The target is a DUF2922 domain-containing protein from Bacillaceae.

Target sequence: MAKVLELQFLNNAGKTTTVSIDEPNEPINASAVKNAMETIIASTVFQTYDGPVASIKGARLVDRTVTSYELV

Starting nanobody, numbered sequentially along the chain: EVQLVESGGGVVQPGRSLRLSCAASGFNFELYLMSWVRQAPGKGLEWIGDILPLGLTSYNPSLKSLVTISRDDSTNTLYLQMNSLRAEDTAIYYCAKSKDYVGRSYDLWGKGTLVTVSS

This is the structural model for those sequences.
């Protein structure tokens, strides 16, 4: 499974909106991620139904493993 | 007018390097995720990579060792550096502006620039 960097934002209504970045270039610099998220917020270009994202909730690197079972 | 214009394509020999440029106008370039995508003859679109505001990048794993994406927000220019080019890298190379930061959702495309890798 490919890694995904999830950038989690909150709008003023307290709703979470997540930006998912597939295959992020590693290593991930937390300060660079924070600065990118602050730029996205300041731009107001990232709108939700209840308004623009307003603050950072968090960021995480998700590395998911899937095992499939054949059911006969 | 809102547009993206790629340049720098041409015929190059295998093993050589090439840098493509994408000039952006008519929007606040520095605020958007930008991408490079290519289409080889007779093939579908292949995502190369993304670059966020302030330079965070992501790359197609199959191309990661061969490409570097950068941006110069002072000149509204997106770059693609390609190294160790191979015949299979022959394609039309497009820059694209993301509509938002979710998925591969592009609302503006350049015209493309042709790169032909041939001896």
């Amino acid at each position: 499974m490919a890694k995904v960097l999830e950038l989690q934002f909150l709008n003023n209504a307290g709703k979470t909106t997540t930006v998912s970045i597939d295959e992020p270039n590693e290593p991930i610099n937390a300060s660079a991620v924070k600065n990118a998220m602050e730029t996205i917020i300041a731009s107001t270009v990232f709108q939700t139904y209840d308004g623009p994202v307003a603050s950072i909730k968090g960021a995480r690197l998700v590395d998911r493993t899937v095992t499939s079972y054949e059911l006969v | 007018e809102v547009q993206l214009v790629e340049s720098g394509g041409g015929v190059v020999q295998p093993g050589r390097s090439l840098r493509l440029s994408c000039a952006a106008s008519g929007f606040n370039f520095e605020l958007y995720l930008m991408s490079w995508v290519r289409q080889a003859p007779g093939k579908g679109l292949e995502w190369i990579g993304d670059i966020l505001p302030l330079g965070l990048t992501s790359y197609n794993p199959s191309l990661k060792s061969l490409v570097t994406i950068s941006r110069d927000d002072s000149t509204n220019t997106l770059y693609l550096q390609m190294n160790s080019l191979r015949a299979e890298d022959t394609a039309i190379y497009y820059c694209a502006k993301s509509k938002d930061y979710v998925g591969r959702s592009y609302d503006l495309w350049g015209k493309g620039t042709l790169v032909t890798v041939s001896s």

All structures and binding outcomes described here are computed, and none is measured in an experiment.

## Mutant 1

Leu31Phe places an aromatic ring in CDR1 of the starting nanobody, whose pose is too uncertain to assign Leu31 any contacts. Predicted binding is far stronger, and the mutant becomes the best design so far. Phe31 rests against Ser43 on the target's helix, where its broad face may help settle the binder in one orientation.

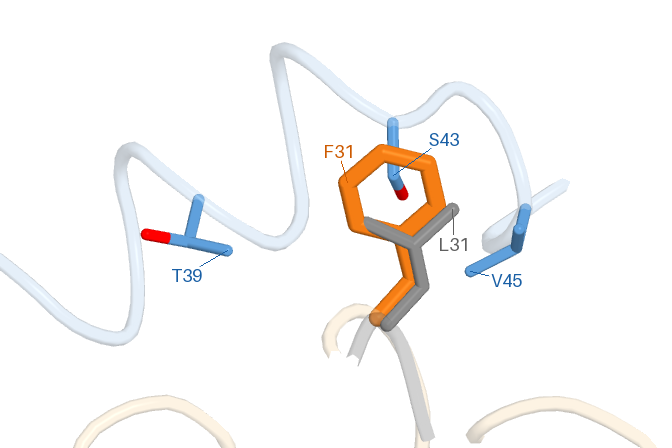
Leu31Phe near target Thr39, Ser43 and Val45, with the old side chain gray, the new one orange and target residues blue. Each close-up shows one of several predicted models, with close polar atoms joined by dashes; the description keeps to bonds found in a majority of the models.

## Mutant 2

Leu56Glu+Ser58Met alters CDR2, where Leu56 touches target Leu5 and Val33, and Ser58 hydrogen-bonds to the backbone of target Asp22. The pair underperforms severely in silico and is dropped. No reliable pose emerges. A charge beside nonpolar residues and the loss of the serine hydroxyl are both plausible causes.

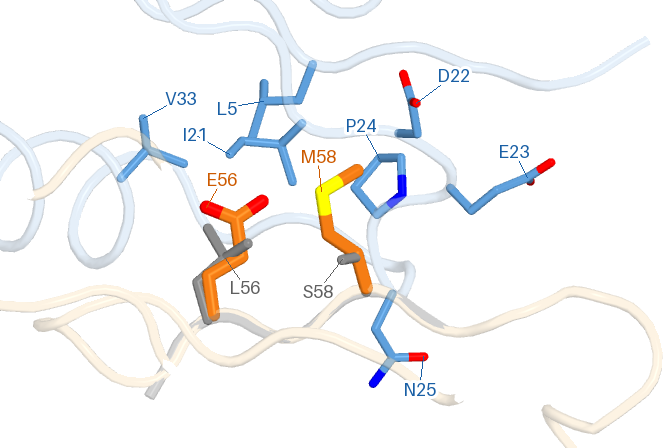
Leu56Glu+Ser58Met laid onto the earlier pose, near target Leu5, Asp22 and Val33.

## Mutant 3

Asp100Ser removes a charge from a CDR3 residue that only grazes target Val45. Predicted binding is essentially unchanged, so the best design so far keeps its aspartate. Ser100 has no lasting partner, while Phe31 gains target Thr39 and Tyr101 loses target Val45. The carboxylate appears dispensable.

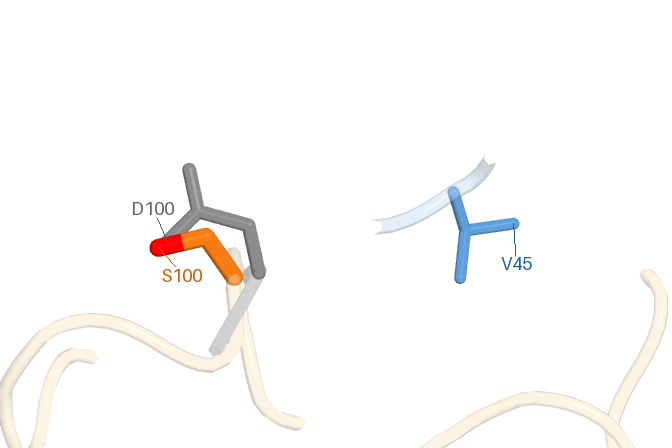
Asp100Ser beside target Val45.

## Mutant 4

Phe31Ile exchanges the CDR1 ring lying on target Ser43 for a branched aliphatic group. The mutant is predicted to bind worse, and Phe31 stays. Ile31 reaches both Ser43 and Val45 of the target, but the binder's Tyr101 loses Val45. Since leucine also trails phenylalanine, a flat ring seems to offer something that hydrophobicity alone does not.

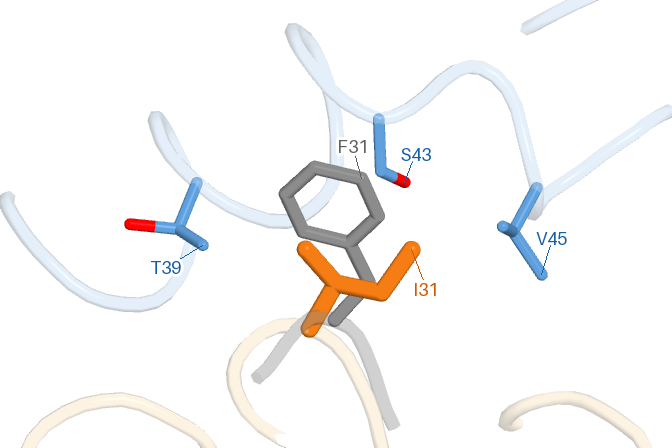
Phe31Ile with target Thr39, Ser43 and Val45.

## Mutant 5

Phe31Leu+Tyr101Gly removes two rings: Phe31, on target Ser43, and Tyr101 of CDR3, which spans target Val19, Ile40, Val45 and Phe46. Predicted binding is much weaker, and neither replacement is kept. The binder has no dependable placement. Leu31 alone recreates the starting design and could account for this, so the glycine's cost is unknown.

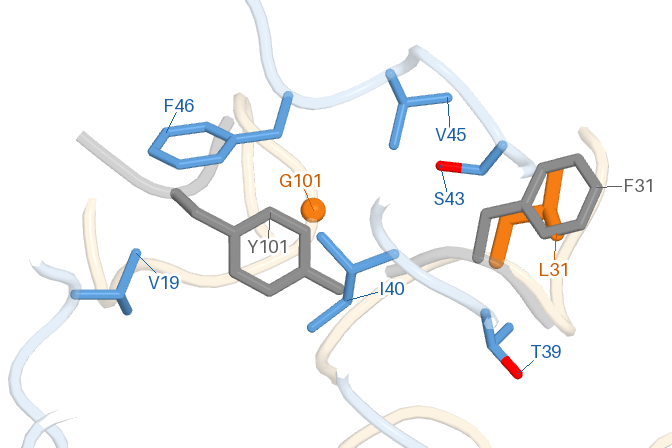
Phe31Leu+Tyr101Gly with target Val19, Ile40, Ser43, Val45 and Phe46.

## Mutant 6

Val102Trp enlarges a CDR3 residue that leans on target Phe46. This replacement is expected to hurt greatly, and valine is retained. The model no longer settles on a complex, perhaps because the indole is too bulky for the space that valine occupies.

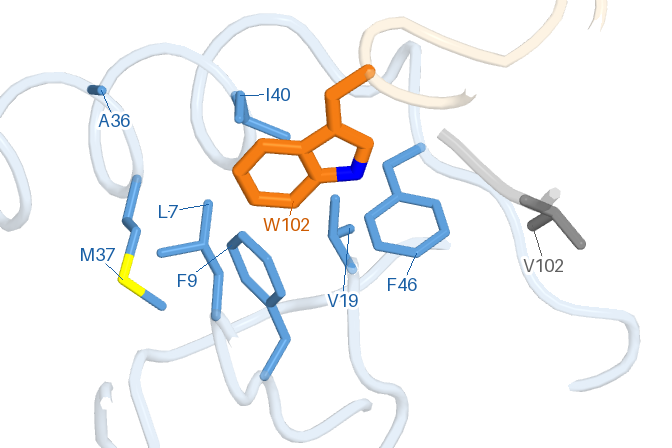
Val102Trp laid onto the earlier pose, among target Leu7, Phe9, Val19, Ile40 and Phe46.

## Mutant 7

In Phe31Leu+Ser58His, the binder exchanges its CDR1 ring on target Ser43 and the CDR2 serine bonded to the backbone of target Asp22. The mutant is predicted to bind far worse and is set aside. Its pose is unresolved, as in the other Leu31 designs, so it says little about histidine at position 58.

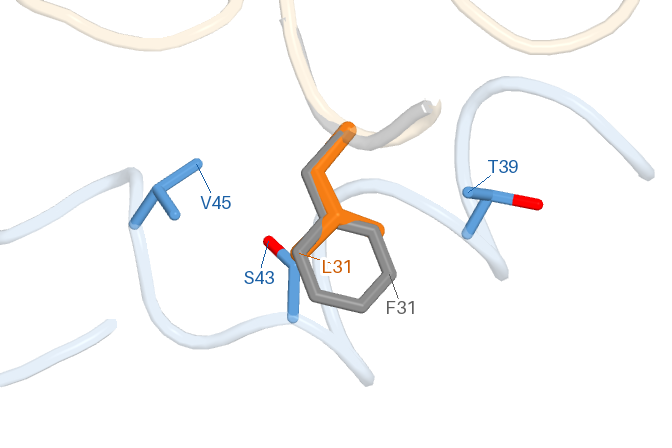
Phe31Leu laid onto the earlier pose, near target Thr39, Ser43 and Val45.

## Mutant 8

Leu56Met puts a longer, unbranched side chain where CDR2 meets Leu5 on a target strand and Val33 on the target helix. It underperforms by a wide margin in silico and is not adopted. No trustworthy pose remains. Methionine is also nonpolar, which suggests that this site is sensitive to shape or flexibility.

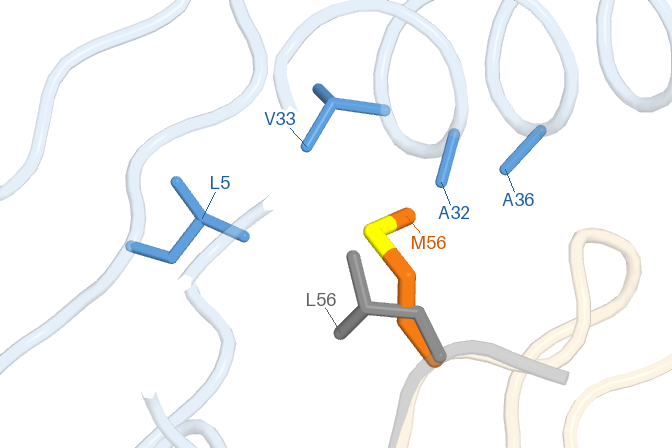
Leu56Met laid onto the earlier pose, near target Leu5, Ala32, Val33 and Ala36.

## Mutant 9

Tyr101Val+Val102Ile shrinks the CDR3 residue covering target Val19, Ile40, Val45 and Phe46, and enlarges its neighbor, which also touches Phe46. The combination is expected to hurt severely and is discarded. The binder cannot be placed with confidence. Valine is probably too short to cover the tyrosine's patch, although crowding by Ile102 may contribute.

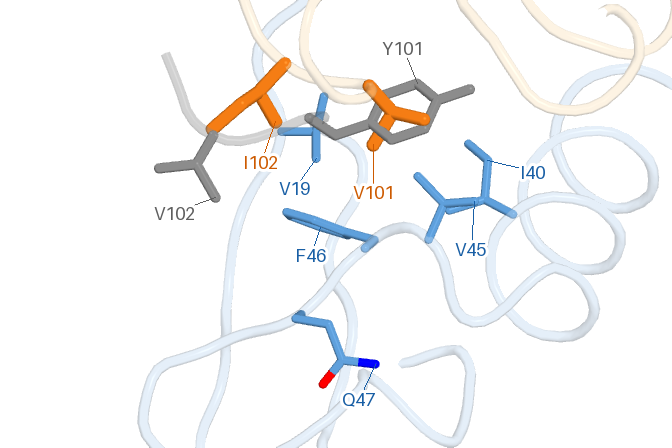
Tyr101Val+Val102Ile with target Val19, Ile40, Val45 and Phe46.

## Mutant 10

Thr57Asp+Tyr59Phe changes CDR2 where it runs along a target loop. Thr57 hydrogen-bonds to target Asn25, partly backbone to backbone, while Tyr59 rests on Asn25 and pairs its backbone with that of target Glu23. The mutant is predicted to bind about equally well and is not carried forward. These contacts all persist, and Asp57 adds packing against Asn25. The tolerance probably arises because main-chain bonds need neither hydroxyl.

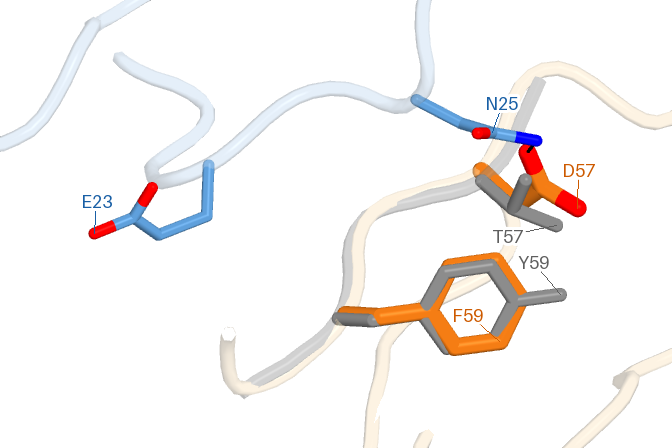
Thr57Asp+Tyr59Phe beside target Glu23 and Asn25.

## Mutant 11

Leu54Phe+Asp100Ser replaces a CDR2 leucine touching target Asn35 and the CDR3 aspartate that skims target Val45. The mutant outperforms the best design so far in silico and takes its place. Phe54 covers target Ala32 as well as Asn35, and Ser100 makes no stable contact. Nearby, Pro53 gains target Ala36, and Leu56 trades target Leu5 for Ala32. Because Asp100Ser alone is neutral, the gain probably comes from the ring, which can lie close to a helix where the side chains are small.

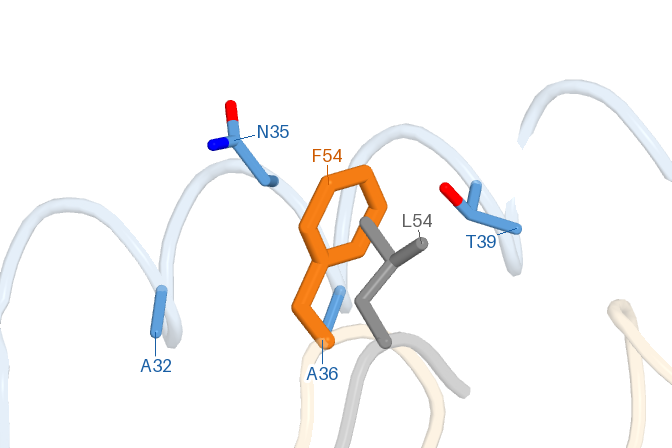
Leu54Phe with target Ala32, Asn35, Ala36 and Thr39.

## Mutant 12

Leu56Ile+Ser98Asp moves the branch point of the CDR2 residue on target Ala32 and Val33, and adds a charge at a CDR3 position with no regular target partner. Predicted binding is much stronger, and both replacements enter the best design so far. Ile56 touches the same residues and Asp98 still has no steady partner, so the contacts do not explain the gain. A snugger fit at 56 or an altered CDR3 conformation is possible, but neither replacement is tested alone.

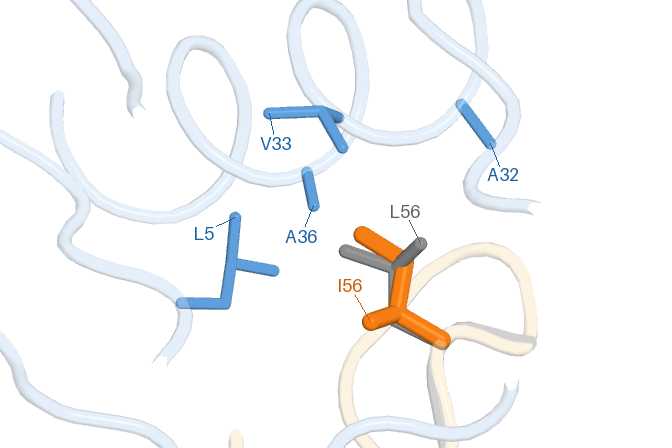
Leu56Ile with target Leu5, Ala32, Val33 and Ala36.

## Mutant 13

Tyr59Leu+Tyr101Asp replaces the CDR2 tyrosine beside target Glu23 and Asn25 and the CDR3 tyrosine on target Val19, Ile40, Val45 and Phe46. The mutant is predicted to bind much worse, and both tyrosines stay. No convincing complex forms. Burying a carboxylate in a hydrophobic patch is likely to be costly, though Leu59 may add to the loss.

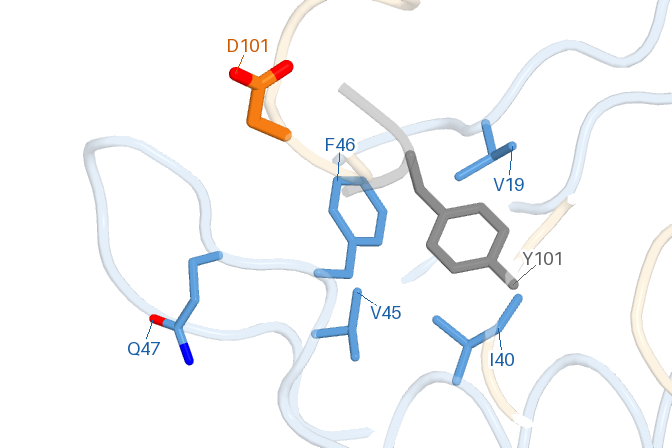
Tyr101Asp laid onto the earlier pose, near target Val19, Ile40, Val45 and Phe46.

## Mutant 14

Ser58Asn+Tyr101Phe enlarges a CDR2 serine that now only brushes target residues Ile21 through Asn25, and takes the hydroxyl off the CDR3 ring on the hydrophobic patch. Predicted binding is far weaker, and the pair is rejected. The pose becomes uncertain. Either position 58 may lack room for an amide or the tyrosine hydroxyl may matter, and this mutant cannot distinguish the two.

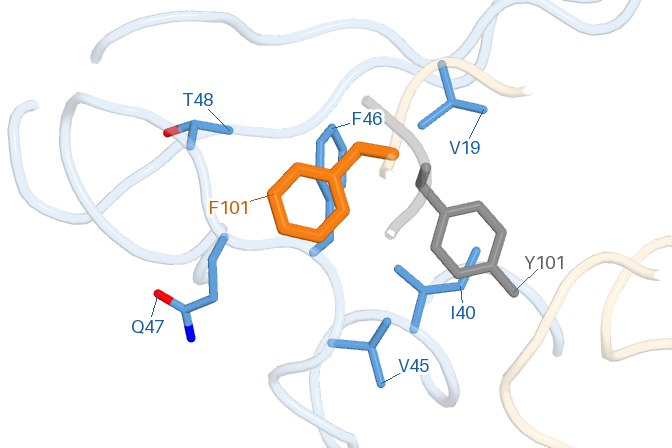
Tyr101Phe laid onto the earlier pose, near target Val19, Ile40 and Val45 through Thr48.

## Mutant 15

Tyr101Met substitutes a flexible chain for the CDR3 ring that bridges target Val19, Ile40, Val45 and Phe46. It underperforms heavily in silico, leaving tyrosine in place. Met101 holds on to Ile40 only. Elsewhere, target Thr39 passes from the binder's Pro53 to Phe31, and Thr57 gains a hydrogen bond to target Asn25. This single replacement suggests that tyrosine's value lies partly in reaching the target's strand, helix and loop at once.

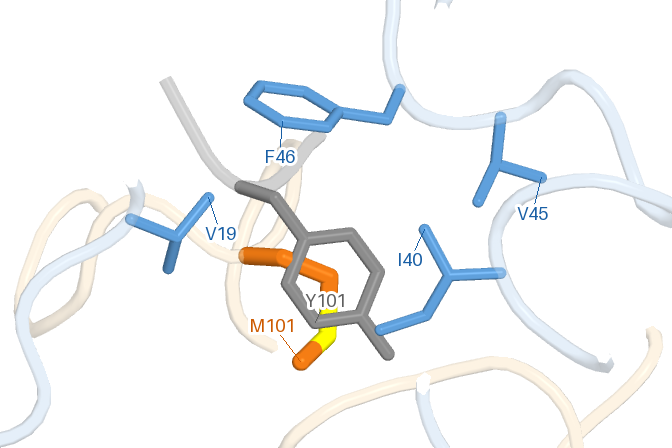
Tyr101Met with target Val19, Ile40, Val45 and Phe46.

## Mutant 16

Tyr59Lys introduces a positive charge in CDR2, where the tyrosine lies on target Asn25 and shares a backbone hydrogen bond with target Glu23. The replacement is expected to hurt and is not kept. Lys59 preserves the backbone bond but loses the packing, while Thr57 gains a hydrogen bond to target Asn25. Given that phenylalanine is tolerated in mutant 10, the missing ring is the likely cause.

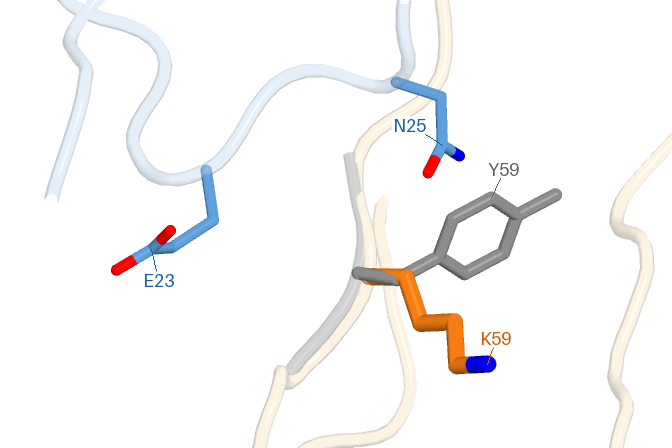
Tyr59Lys beside target Glu23 and Asn25.

## Mutant 17

Leu52Phe+Thr57Val affects two CDR2 residues, the first touching Ile21 on a target strand and the second paired with the backbone of target Asn25. This mutant is predicted to bind far worse and goes no further. Phe52 adds target Val19 to its contacts, and Val57 keeps the backbone bond. However, Tyr101 loses target Val19, Tyr59 loses its bond to target Glu23, and Phe31 shifts from target Val45 to Thr39. The larger ring may push the interface out of register, although an effect of Val57 cannot be excluded.

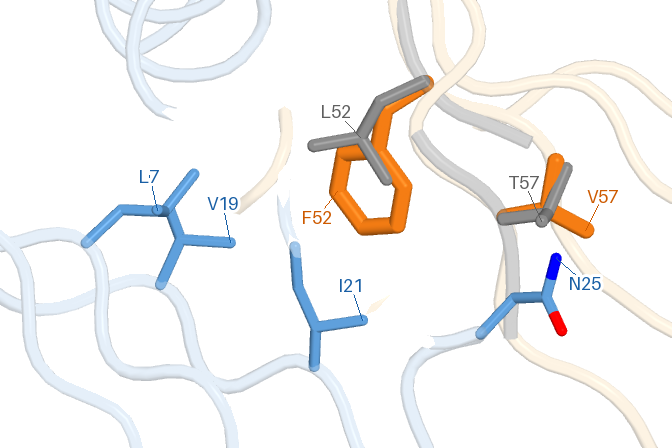
Leu52Phe+Thr57Val with target Leu7, Val19, Ile21 and Asn25.

## Mutant 18

Phe54Leu+Ser100Asp restores two starting residues, replacing the CDR2 ring on target Ala32, Asn35 and Ala36 and a CDR3 serine in glancing contact with target Val45 and Phe46. Predicted binding is weaker, so the best design so far stands. Leu54 retains only Asn35, Pro53 loses target Ala36, and Asp100 is as peripheral as the serine. Reduced coverage of the helix is the probable reason, in agreement with mutant 11.

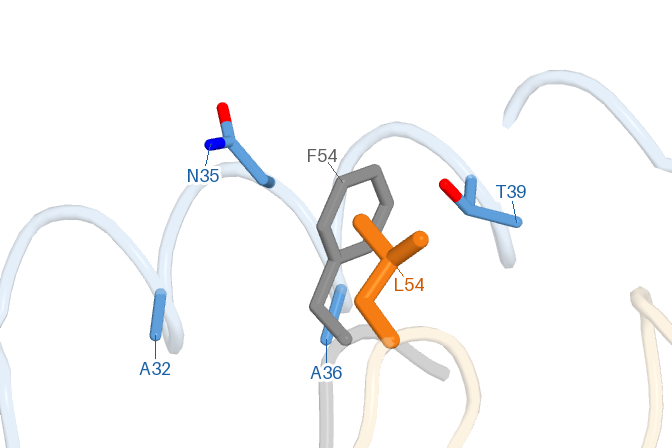
Phe54Leu with target Ala32, Asn35, Ala36 and Thr39.

## Mutant 19

Tyr32Phe+Ser100Ile makes two binder residues less polar: Tyr32 of CDR1, which sits against target Val45, and Ser100 of CDR3, at the edge of target Val45 and Phe46. The pair underperforms in silico and is not retained. Phe32 keeps its contact, and Ile100 engages target Phe46 while Val102 loses it. Target Thr39 passes from Pro53 to Phe31, and Thr57 gains a hydrogen bond to target Asn25. Isoleucine may displace a better-placed neighbor, but the lost Tyr32 hydroxyl could also matter.

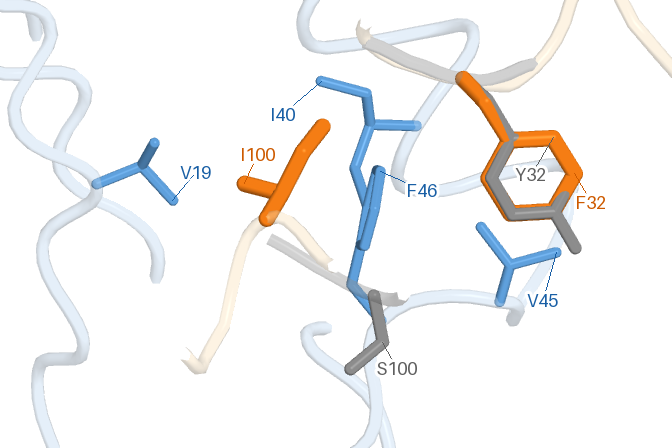
Tyr32Phe+Ser100Ile near target Val19, Ile40, Val45 and Phe46, with the old binder laid onto the new pose.

## What the predictions favor

The best design overall is mutant 12, which carries Leu31Phe+Leu54Phe+Leu56Ile+Ser98Asp+Asp100Ser. It has a confidently modelled interface and is predicted to bind far better than the starting nanobody.

Final sequence: EVQLVESGGGVVQPGRSLRLSCAASGFNFEFYLMSWVRQAPGKGLEWIGDILPFGITSYNPSLKSLVTISRDDSTNTLYLQMNSLRAEDTAIYYCAKDKSYVGRSYDLWGKGTLVTVSS

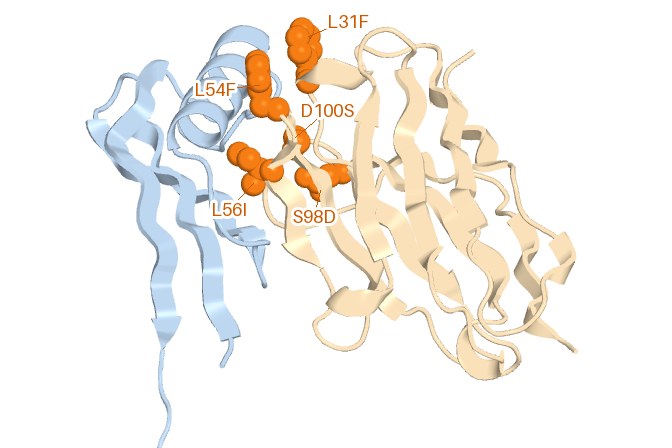
The final complex, with the target pale blue, the binder pale orange and side chains that differ from the start as orange spheres.

The predictions favor aromatic rings along the target's helix and the adjoining hydrophobic patch. Phe54 covers target Ala32, Asn35 and Ala36, Phe31 meets target Ser43 and Val45, and Tyr101 bridges target Val19, Ile40, Val45 and Phe46. Aliphatic alternatives at 31 and 54 fare worse. Every mutant lacking Tyr101 fares far worse, although only methionine is tested there alone. The binder's Tyr32 adds a further ring against target Val45.

Between the rings, the models prefer compact nonpolar side chains: Leu52 on target Ile21, Pro53 on target Ala36 and Thr39, Ile56 on target Ala32 and Val33, and Val102 on target Phe46. The evidence for Ile56 is shared with Asp98. At the edge of the site, binder positions 57 and 59 pair their backbones with target Asn25 and Glu23, and framework Pro61 also touches Glu23. Position 59 appears to need a ring, while 57 accepts threonine or aspartate and 100 accepts serine or aspartate.

The predictions argue most directly against methionine at 56 or 101, lysine at 59, tryptophan at 102, and leucine or isoleucine at 31. Paired replacements warn more tentatively against negative charge at 56 or 101, larger residues at 52 or 58, and a bulky hydrophobe at 100. Added bulk seems to be favored where it extends coverage of the helix, and disfavored where it takes over a contact that another binder residue already makes.